# Fitting a nanobody to a DUF4250 protein

An aspartate stands out on this target, a charged residue in a loop surrounded by methionines. The target is a DUF4250 domain-containing protein from Gammaproteobacteria, and the binder is a nanobody. All structures and changes in binding described here come from computation, not experiment.

Target sequence: MSLTRYATMDPLMLMSIVNMKLRDECPTLEDLARRYDISMSGLQERLAQAGYHYQPATNQFIQV

Starting nanobody: EVQLLESGGGLVQPGGSLRLSCAASGFTLSKYSLSWVRQAPGKGPEWVSGISSGGGQAYYADSVQGRFTISRDNSKNTLYLQMNSLRAEDTAVYYCARLDNSPRRGTNLDNLFGSRGQGTLVTVSS

Predicted complex (target, then binder):
Amino acid sequence: MSLTRYATMDPLMLMSIVNMKLRDECPTLEDLARRYDISMSGLQERLAQAGYHYQPATNQFIQV
Amino acid sequence: EVQLLESGGGLVQPGGSLRLSCAASGFTLSKYSLSWVRQAPGKGPEWVSGISSGGGQAYYADSVQGRFTISRDNSKNTLYLQMNSLRAEDTAVYYCARLDNSPRRGTNLDNLFGSRGQGTLVTVSS
Repeated sequence: MSLTRYATMDPLMLMSIVNMKLRDECPTLEDLARRYDISMSGLQERLAQAGYHYQPATNQFIQV
Repeated sequence: EVQLLESGGGLVQPGGSLRLSCAASGFTLSKYSLSWVRQAPGKGPEWVSGISSGGGQAYYADSVQGRFTISRDNSKNTLYLQMNSLRAEDTAVYYCARLDNSPRRGTNLDNLFGSRGQGTLVTVSS
């Protein structure tokens, strides 16, 4: 999946895909952003607008 | 009780087609975002396709874009994945999953897809 379209993706779908990659492939959000060549701050902002925030301790986005 | 039952897998030659079905019970399928996820032997799970709740906007992994089509039939409470132009790398167990509308406490694969079926095996033999 190309994550460059994250701004137009259903945010629940986006959060789910990102969390799967963070669990299985990428040990940090920085690694995910680098691997998929996307803006880390842009991804976080898109998900935050939908109520999802990155929790470094679990390497997952959660709803706050 | 929420249940998802995948079917339609089988052995197919490269270039062939299969249609997977996912019969849902215990919930109204159109009220949830849904995904097809696959797991090839010796590999981690891979998201394949998703369909949003309500209006049903469809999404596809780059590896299947243009070859696979996700759809649903609300009258039968059933999700479908039409797979065309199959390749050896499409060999996997395919799971239909209901996305959690309130994903608190983070999500691993099991939490992310708290309701999924047993899977249906697709084998693409060269």

Numbering runs sequentially along each chain, without an antibody scheme. The nanobody carries three binding loops, CDR1 to CDR3, on a framework. Initially, its CDR2 meets target Met9 and Asp10, its CDR3 lies along the helix around target Ser16, and its framework touches target Met1, Ile17 and Asp24. Every substitution is in the nanobody, and each mutant is made from, and compared with, the best design so far.

## Ser102 to Ala, Asn108 to Tyr, Leu112 to Pro

Problem: Is binding lost with these CDR3 substitutions?

Solution: No, a gain is predicted, and all three are kept. Binder Ala102 nestles against target Met15, Tyr52 and Gln63, where serine only grazed Gln63. Binder Pro112 adds a backbone hydrogen bond to target Ser16 and reaches Asn19 and Arg23, while binder Tyr108 meets target Gln60. The nanobody shifts, pairing its Pro103 backbone with that of target Gln63. A closer nonpolar fit probably helps, though the credit cannot be divided.

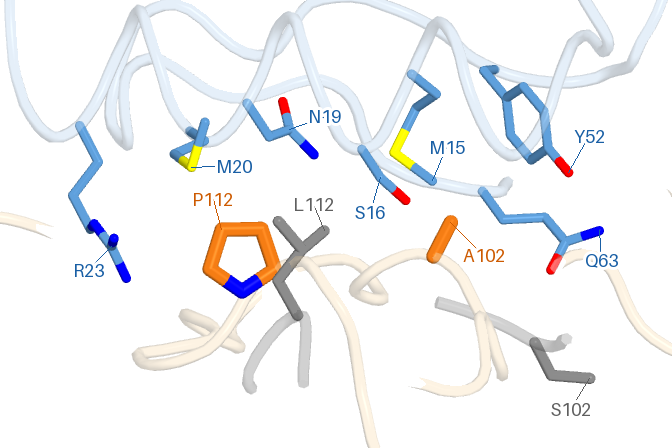
Leu112 to Pro and Ser102 to Ala (old side chains gray, new orange), with target residues including Met15, Ser16 and Tyr52 in blue. The close-ups each come from a single predicted structure, whose polar contacts are dashed; a bond that most other predictions lack is treated as absent in the text.

## Pro103 to His, Asp110 to Gln, Phe113 to Ser

Problem: Do these CDR3 substitutions improve complementarity with the target?

Solution: No, modelled binding worsens. Binder His103 lacks proline's backbone bond to target Gln63, and binder Gln110 loses a backbone bond to target Arg23. Serine seems too small and polar to replace the phenylalanine ring against target Ser16, Ile17 and Met20.

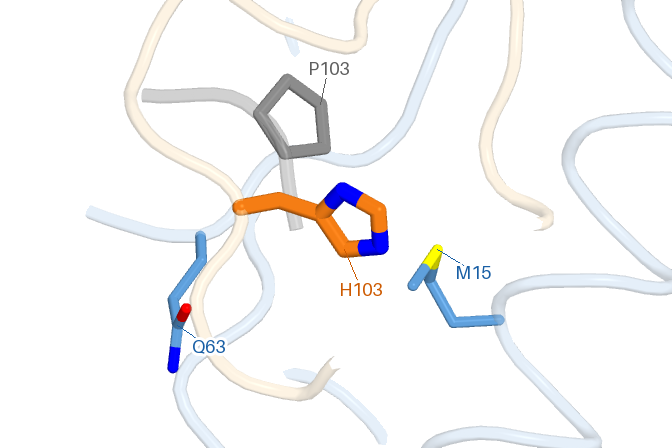
Pro103 to His near target Met15 and Gln63, with the old binder overlaid on the new pose.

## Asp100 to Phe, Arg105 to Asn, Phe113 to His

Problem: Compared with the best design so far, has this CDR3 mutant improved binding?

Solution: No, predicted binding has declined. Binder Arg105 had rested on target Ile62 and binder Phe113 on the helix, while binder Asp100 contributed little contact. The mutant cannot be placed reliably, so its new contacts are unknown.

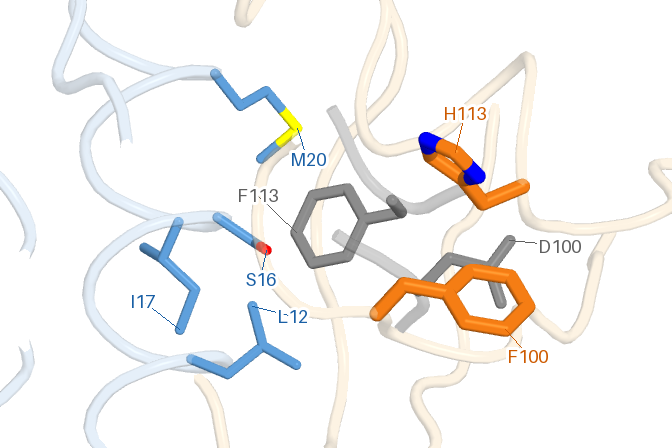
Phe113 to His and Asp100 to Phe, overlaid on the earlier pose near target Leu12, Ile17 and Met20.

## Ser52 to Asp, Tyr59 to Phe, Ala102 to Asp

Problem: Would these CDR2 and CDR3 substitutions hurt how the nanobody sticks?

Solution: Yes, they are predicted to hurt. Without tyrosine's hydroxyl, binder Phe59 loses the hydrogen bond to the backbone of target Asp10, whose charge may also repel binder Asp52. The pose shifts, and binder Asp102 leaves target Met15 and Tyr52, probably poor neighbours for a charge.

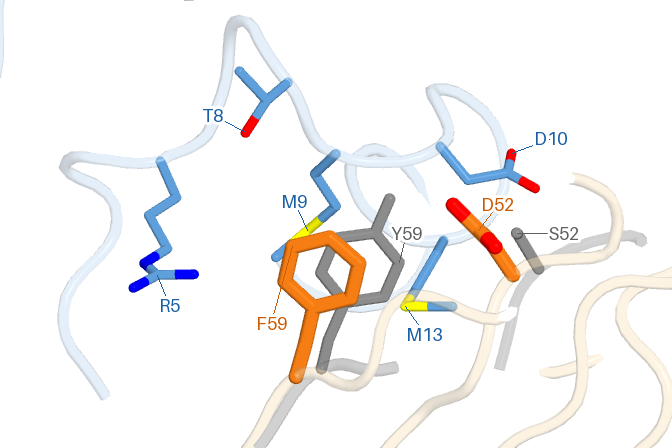
Tyr59 to Phe and Ser52 to Asp near target Arg5, Met9 and Asp10.

## Ser52 to Arg, Arg104 to His, Tyr108 to Thr

Problem: How do these CDR2 and CDR3 substitutions alter recognition of the target?

Solution: Computed recognition worsens, and no dependable pose emerges. Arginine may crowd the spot where serine met target Asp10, and threonine may not reach target Gln60 as tyrosine did.

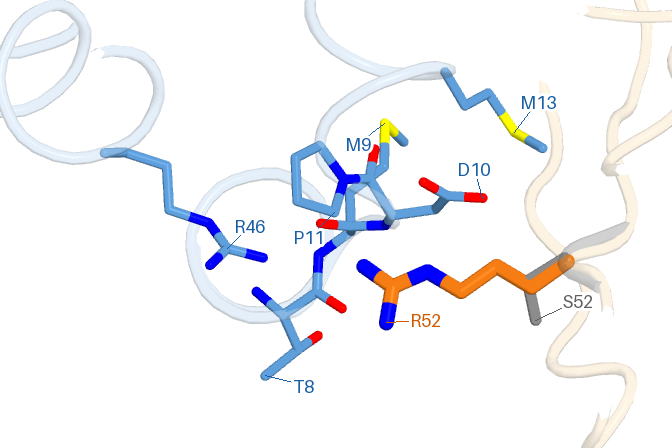
Ser52 to Arg, overlaid on the earlier pose near target Asp10 and Met13.

## Ser35 to Trp, Ala102 to Ile, Arg105 to Thr

Problem: Is this CDR1 and CDR3 mutant predicted to bind more strongly?

Solution: No, it is expected to bind more weakly. Its placement is uncertain, but bulk is a plausible cause: tryptophan replaces a serine beside target Met13, and isoleucine must fit where alanine's methyl met target Met15 and Tyr52.

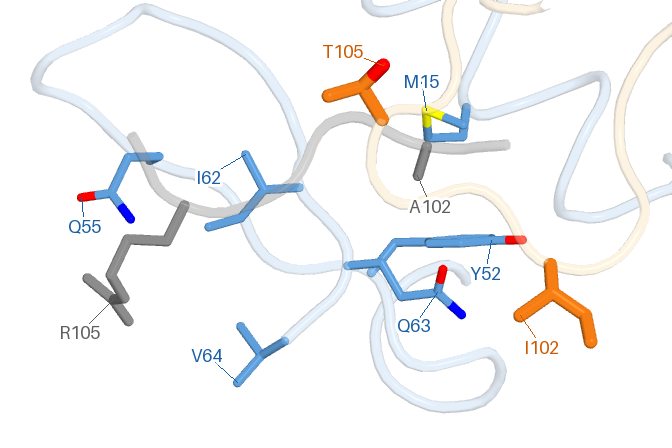
Ala102 to Ile and Arg105 to Thr, overlaid on the earlier pose near target Met15, Tyr52 and Ile62.

## Pro103 to Ser, Leu109 to Gln, Phe113 to His

Problem: Is binding lost with this CDR3 mutant?

Solution: Yes, predicted binding declines. In a shifted pose, binder Ser103 lets go of the target strand around Ile62, and binder His113 retains only target Met20. Binder Gln109 gains packing against target Thr58 and Gln60, apparently too little to compensate.

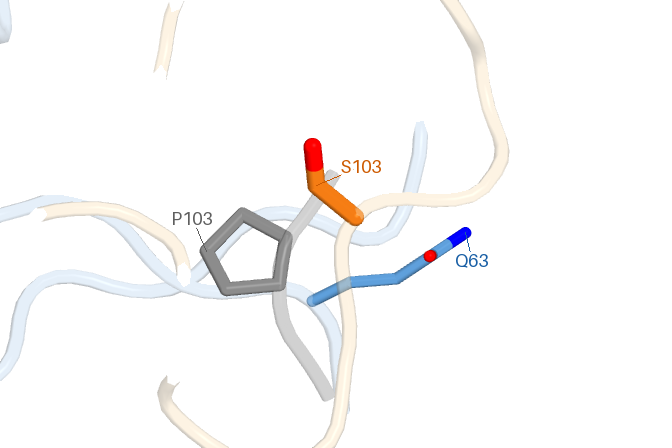
Pro103 to Ser near target Gln63, with the old binder overlaid on the new pose.

## Ser52 to Ile, Ser53 to Tyr, Pro103 to Val

Problem: Does this CDR2 and CDR3 mutant improve the fit at the interface?

Solution: No, computed binding worsens. Binder Ile52 reaches target Met13, but binder Tyr53 finds no lasting partner. Binder Val103 loses proline's packing and its backbone bond to target Gln63, suggesting that a similarly sized nonpolar residue cannot stand in for the ring.

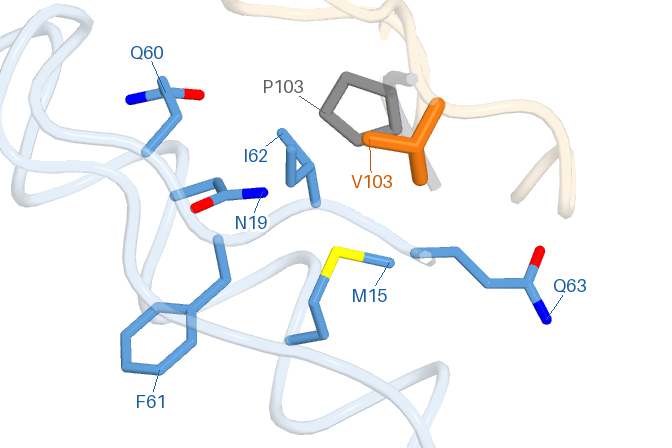
Pro103 to Val near target Met15, Phe61 and Gln63.

## Ala102 to His, Arg104 to Thr, Pro112 to Leu

Problem: Does this CDR3 version bind better than the best design so far?

Solution: No, modelled binding has declined. Binder His102 and Thr104 make no lasting contact, and the restored Leu112 only brushes target Met20 and Arg23, without the bond to Ser16. This supports the idea that alanine and proline help seat the loop.

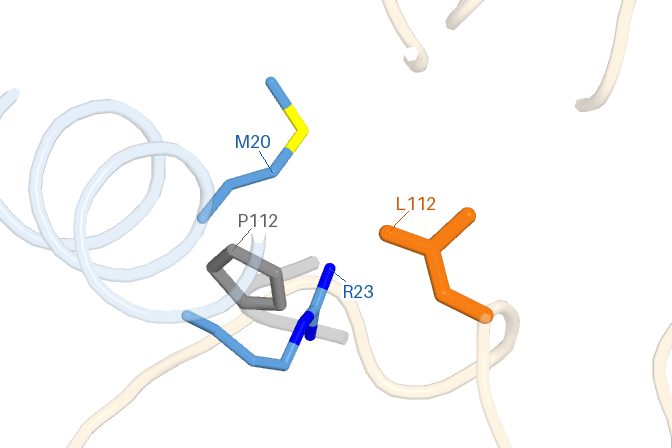
Pro112 to Leu near target Met20 and Arg23, with the old binder overlaid on the new pose.

## Ser33 to Arg, Ser35 to Arg, Arg105 to Gln

Problem: Would these CDR1 and CDR3 substitutions hurt the nanobody's grip?

Solution: Yes, they are predicted to hurt badly, leaving no trustworthy pose. Binder Ser33 had hydrogen-bonded to target Asp10. Arginine could pair with that charge in principle, but two long side chains may not fit where serines sat.

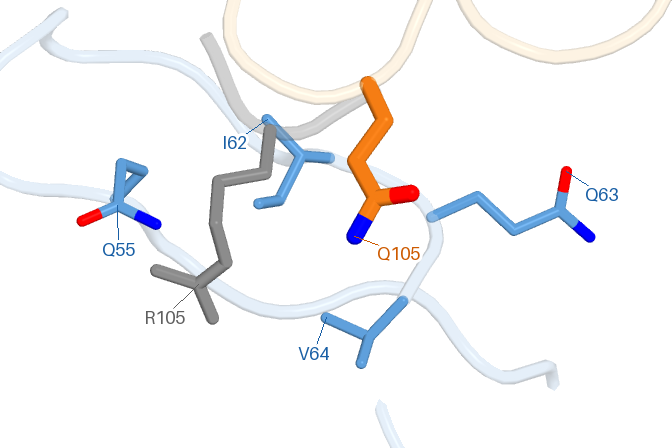
Arg105 to Gln, overlaid on the earlier pose near target Ile62 and Gln63.

## Leu99 to Arg, Arg105 to Leu, Phe113 to Ile

Problem: How do these CDR3 substitutions change the way the nanobody recognises its target?

Solution: Predicted recognition worsens sharply, and the new contacts cannot be resolved. Binder Leu99 had lain against target Leu12 and Met13, where burying a charge is probably costly. Losing the aromatic ring against target Ile17 and Met20 may add to the cost.

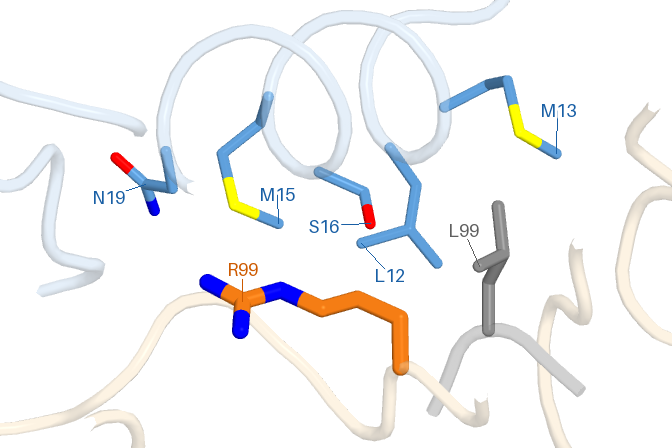
Leu99 to Arg near target Leu12, Met13 and Ser16.

## Arg104 to Leu, Tyr108 to Thr, Pro112 to Lys

Problem: Is this CDR3 mutant predicted to bind more strongly?

Solution: No, the prediction is weaker binding, without a reliable pose. A flexible, positive lysine may be ill suited to proline's place beside target Met20 and Arg23, and the tyrosine that met target Gln60 is gone too.

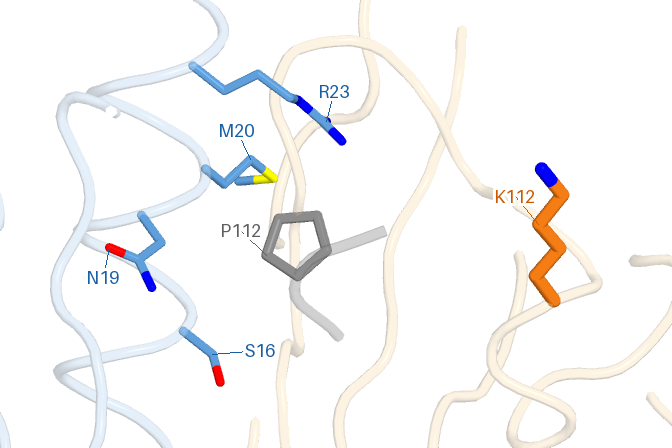
Pro112 to Lys, overlaid on the earlier pose near target Met20 and Arg23.

## Tyr59 to Lys, Arg105 to Tyr, Thr107 to His

Problem: Is binding lost with these CDR2 and CDR3 substitutions?

Solution: Yes, computed binding falls steeply, and the nanobody's position is unclear. Binder Tyr59 had covered target Met9 and Met13 while bonding to Asp10, a combination lysine probably cannot match. The other replaced residues had contacted target Ile62 and Gln60.

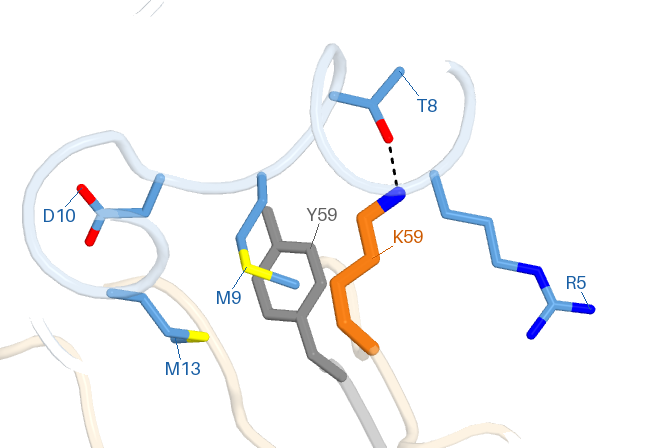
Tyr59 to Lys near target Met9, Asp10 and Met13.

## Gly55 to Asp, Arg104 to Lys, Leu109 to Val

Problem: Do these CDR2 and CDR3 substitutions improve complementarity?

Solution: Yes, predicted binding improves, and all three carry forward. Binder Val109 makes a backbone hydrogen bond to target Gln60, which leucine only skimmed, and binder Ser52 now hydrogen-bonds to target Asp10. Binder Asp55 has no steady contact and Lys104 stays peripheral, so the gain may reflect subtle loop adjustments.

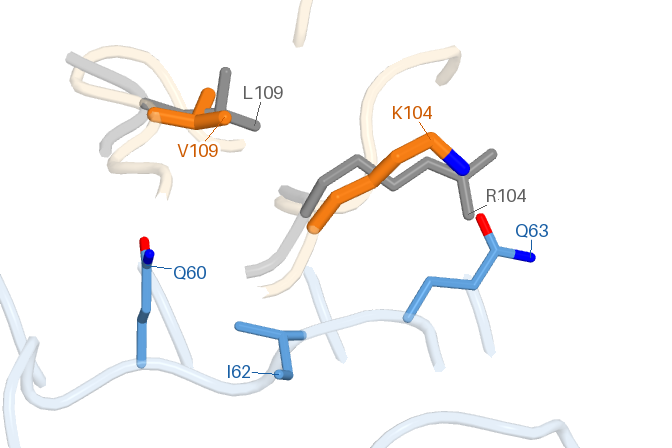
Arg104 to Lys and Leu109 to Val near target Gln60, Ile62 and Gln63.

## Tyr59 to Leu, Leu99 to Arg, Val109 to Leu

Problem: Against the best design so far, has this CDR2 and CDR3 mutant improved binding?

Solution: No, modelled binding has declined greatly, with no credible pose to inspect. Possible causes include removing tyrosine's bond to target Asp10, placing a charge beside target Leu12 and Met13, and undoing the backbone bond to target Gln60.

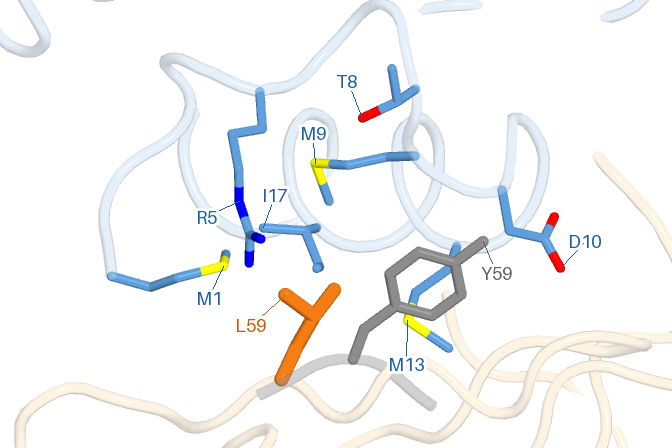
Tyr59 to Leu near target Arg5, Met9 and Asp10.

## Asn101 to Tyr, Pro103 to Ile, Asn111 to Tyr

Problem: Would these CDR3 substitutions hurt how the nanobody sticks?

Solution: Yes, a large loss is predicted. Binder Ile103 keeps the backbone bond to target Gln63 but loses packing against Gln60 and Ile62, so that bond alone seems insufficient. Like the asparagines before them, the tyrosines scarcely engage the target. The contacts do not fully explain so large a drop.

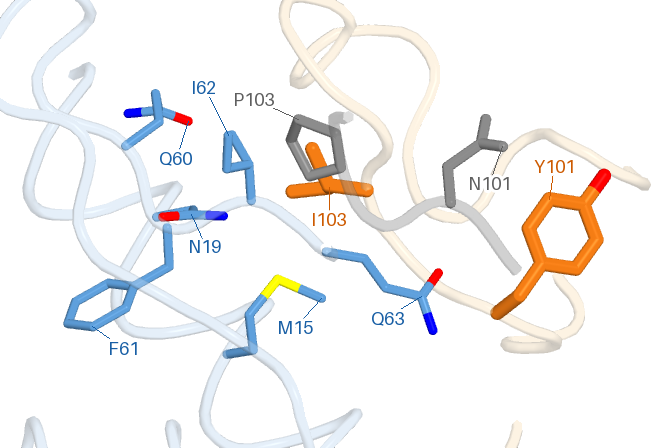
Pro103 to Ile and Asn101 to Tyr near target Met15, Ile62 and Gln63.

## Ser35 to Gln, Pro103 to Tyr, Pro112 to Thr

Problem: How do these CDR1 and CDR3 substitutions affect recognition?

Solution: Modelled recognition becomes much worse. Binder Gln35 gains a hydrogen bond to target Ser16, but binder Tyr103 loses the bond to target Gln63, and binder Thr112 holds only target Met20. CDR2's hydrogen bonds to target Asp10 also vanish. Removing both prolines may loosen the loop.

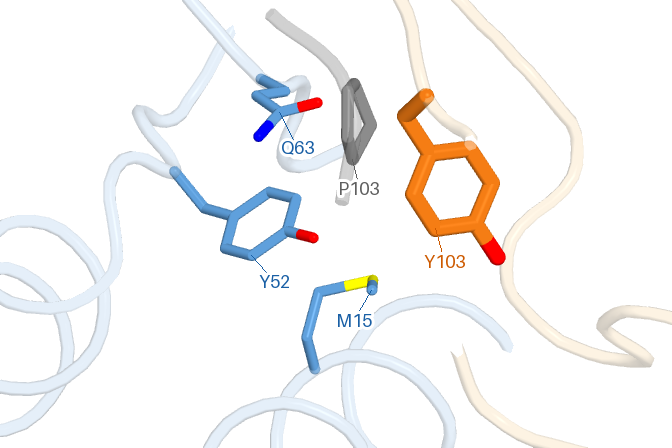
Pro103 to Tyr near target Met15, Tyr52 and Gln63, with the old binder overlaid on the new pose.

## Tyr59 to Leu, Pro103 to Ala, Pro112 to Gln

Problem: Is stronger binding predicted for this CDR2 and CDR3 mutant?

Solution: No, it is expected to bind far more weakly. Binder Leu59 still covers target Met9 and Met13 but loses the bond to Asp10. Binder Ala103 hardly reaches the target strand, and binder Gln112 leaves the helix, so several footholds seem to weaken together.

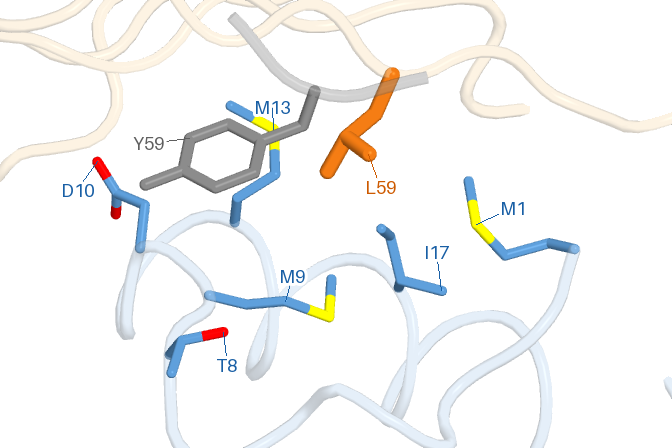
Tyr59 to Leu near target Met9, Asp10 and Met13.

## Asn101 to Pro, Thr107 to Glu, Asp110 to Pro

Problem: Is binding lost with these substitutions in CDR3?

Solution: No, a large gain is predicted, and all three are kept. Local contacts do not explain it: binder Glu107 retains threonine's backbone bond to target Gln60, binder Pro110 loses the bond to target Arg23, and binder Pro101 has no steady partner. The prolines may stiffen CDR3 in a suitable shape. In the framework, Asp62 gains a salt bridge with target Arg5.

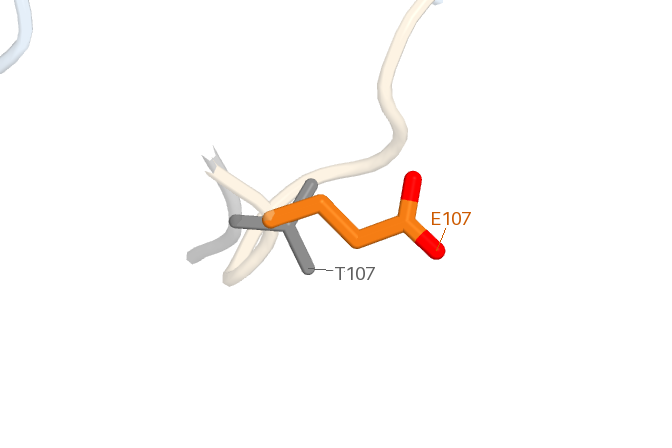
Thr107 to Glu, with no target residue close enough to be drawn.

## What this target wants from a binder

The overall best design is this last mutant, predicted to bind far better than the start. Its new residues are Asp55, Pro101, Ala102, Lys104, Glu107, Tyr108, Val109, Pro110 and Pro112.

Final nanobody: EVQLLESGGGLVQPGGSLRLSCAASGFTLSKYSLSWVRQAPGKGPEWVSGISSGDGQAYYADSVQGRFTISRDNSKNTLYLQMNSLRAEDTAVYYCARLDPAPKRGEYVPNPFGSRGQGTLVTVSS

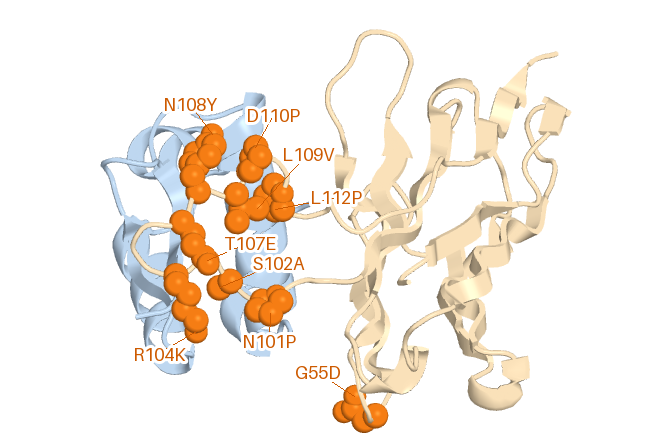
The final complex, with the target pale blue, the binder pale orange and side chains that differ from the start as orange spheres.

Because substitutions came in groups, preferences at single positions are inferences. Along the target helix from Leu12 to Met20, the predictions favor nonpolar cover from binder Leu99, Pro112 and aromatic Phe113, supported by framework Pro45 and Trp47. Around target Asp10, they favor hydroxyl groups: binder Ser33, and Tyr59, whose ring also covers the neighbouring methionines.

They also favor a small binder Ala102 against target Met15 and Tyr52, and a proline-rich CDR3 in which Pro103, Glu107 and Val109 offer backbone hydrogen bonds to target Gln63 and Gln60. Target Arg5 and Arg23 find polar partners in binder Asp62 and Tyr108, respectively.

The predictions argue against bulky residues at binder positions 33, 35 and 102, charge at 99 or 102, and replacing binder Tyr59, Pro103, Arg105, Pro112 or Phe113.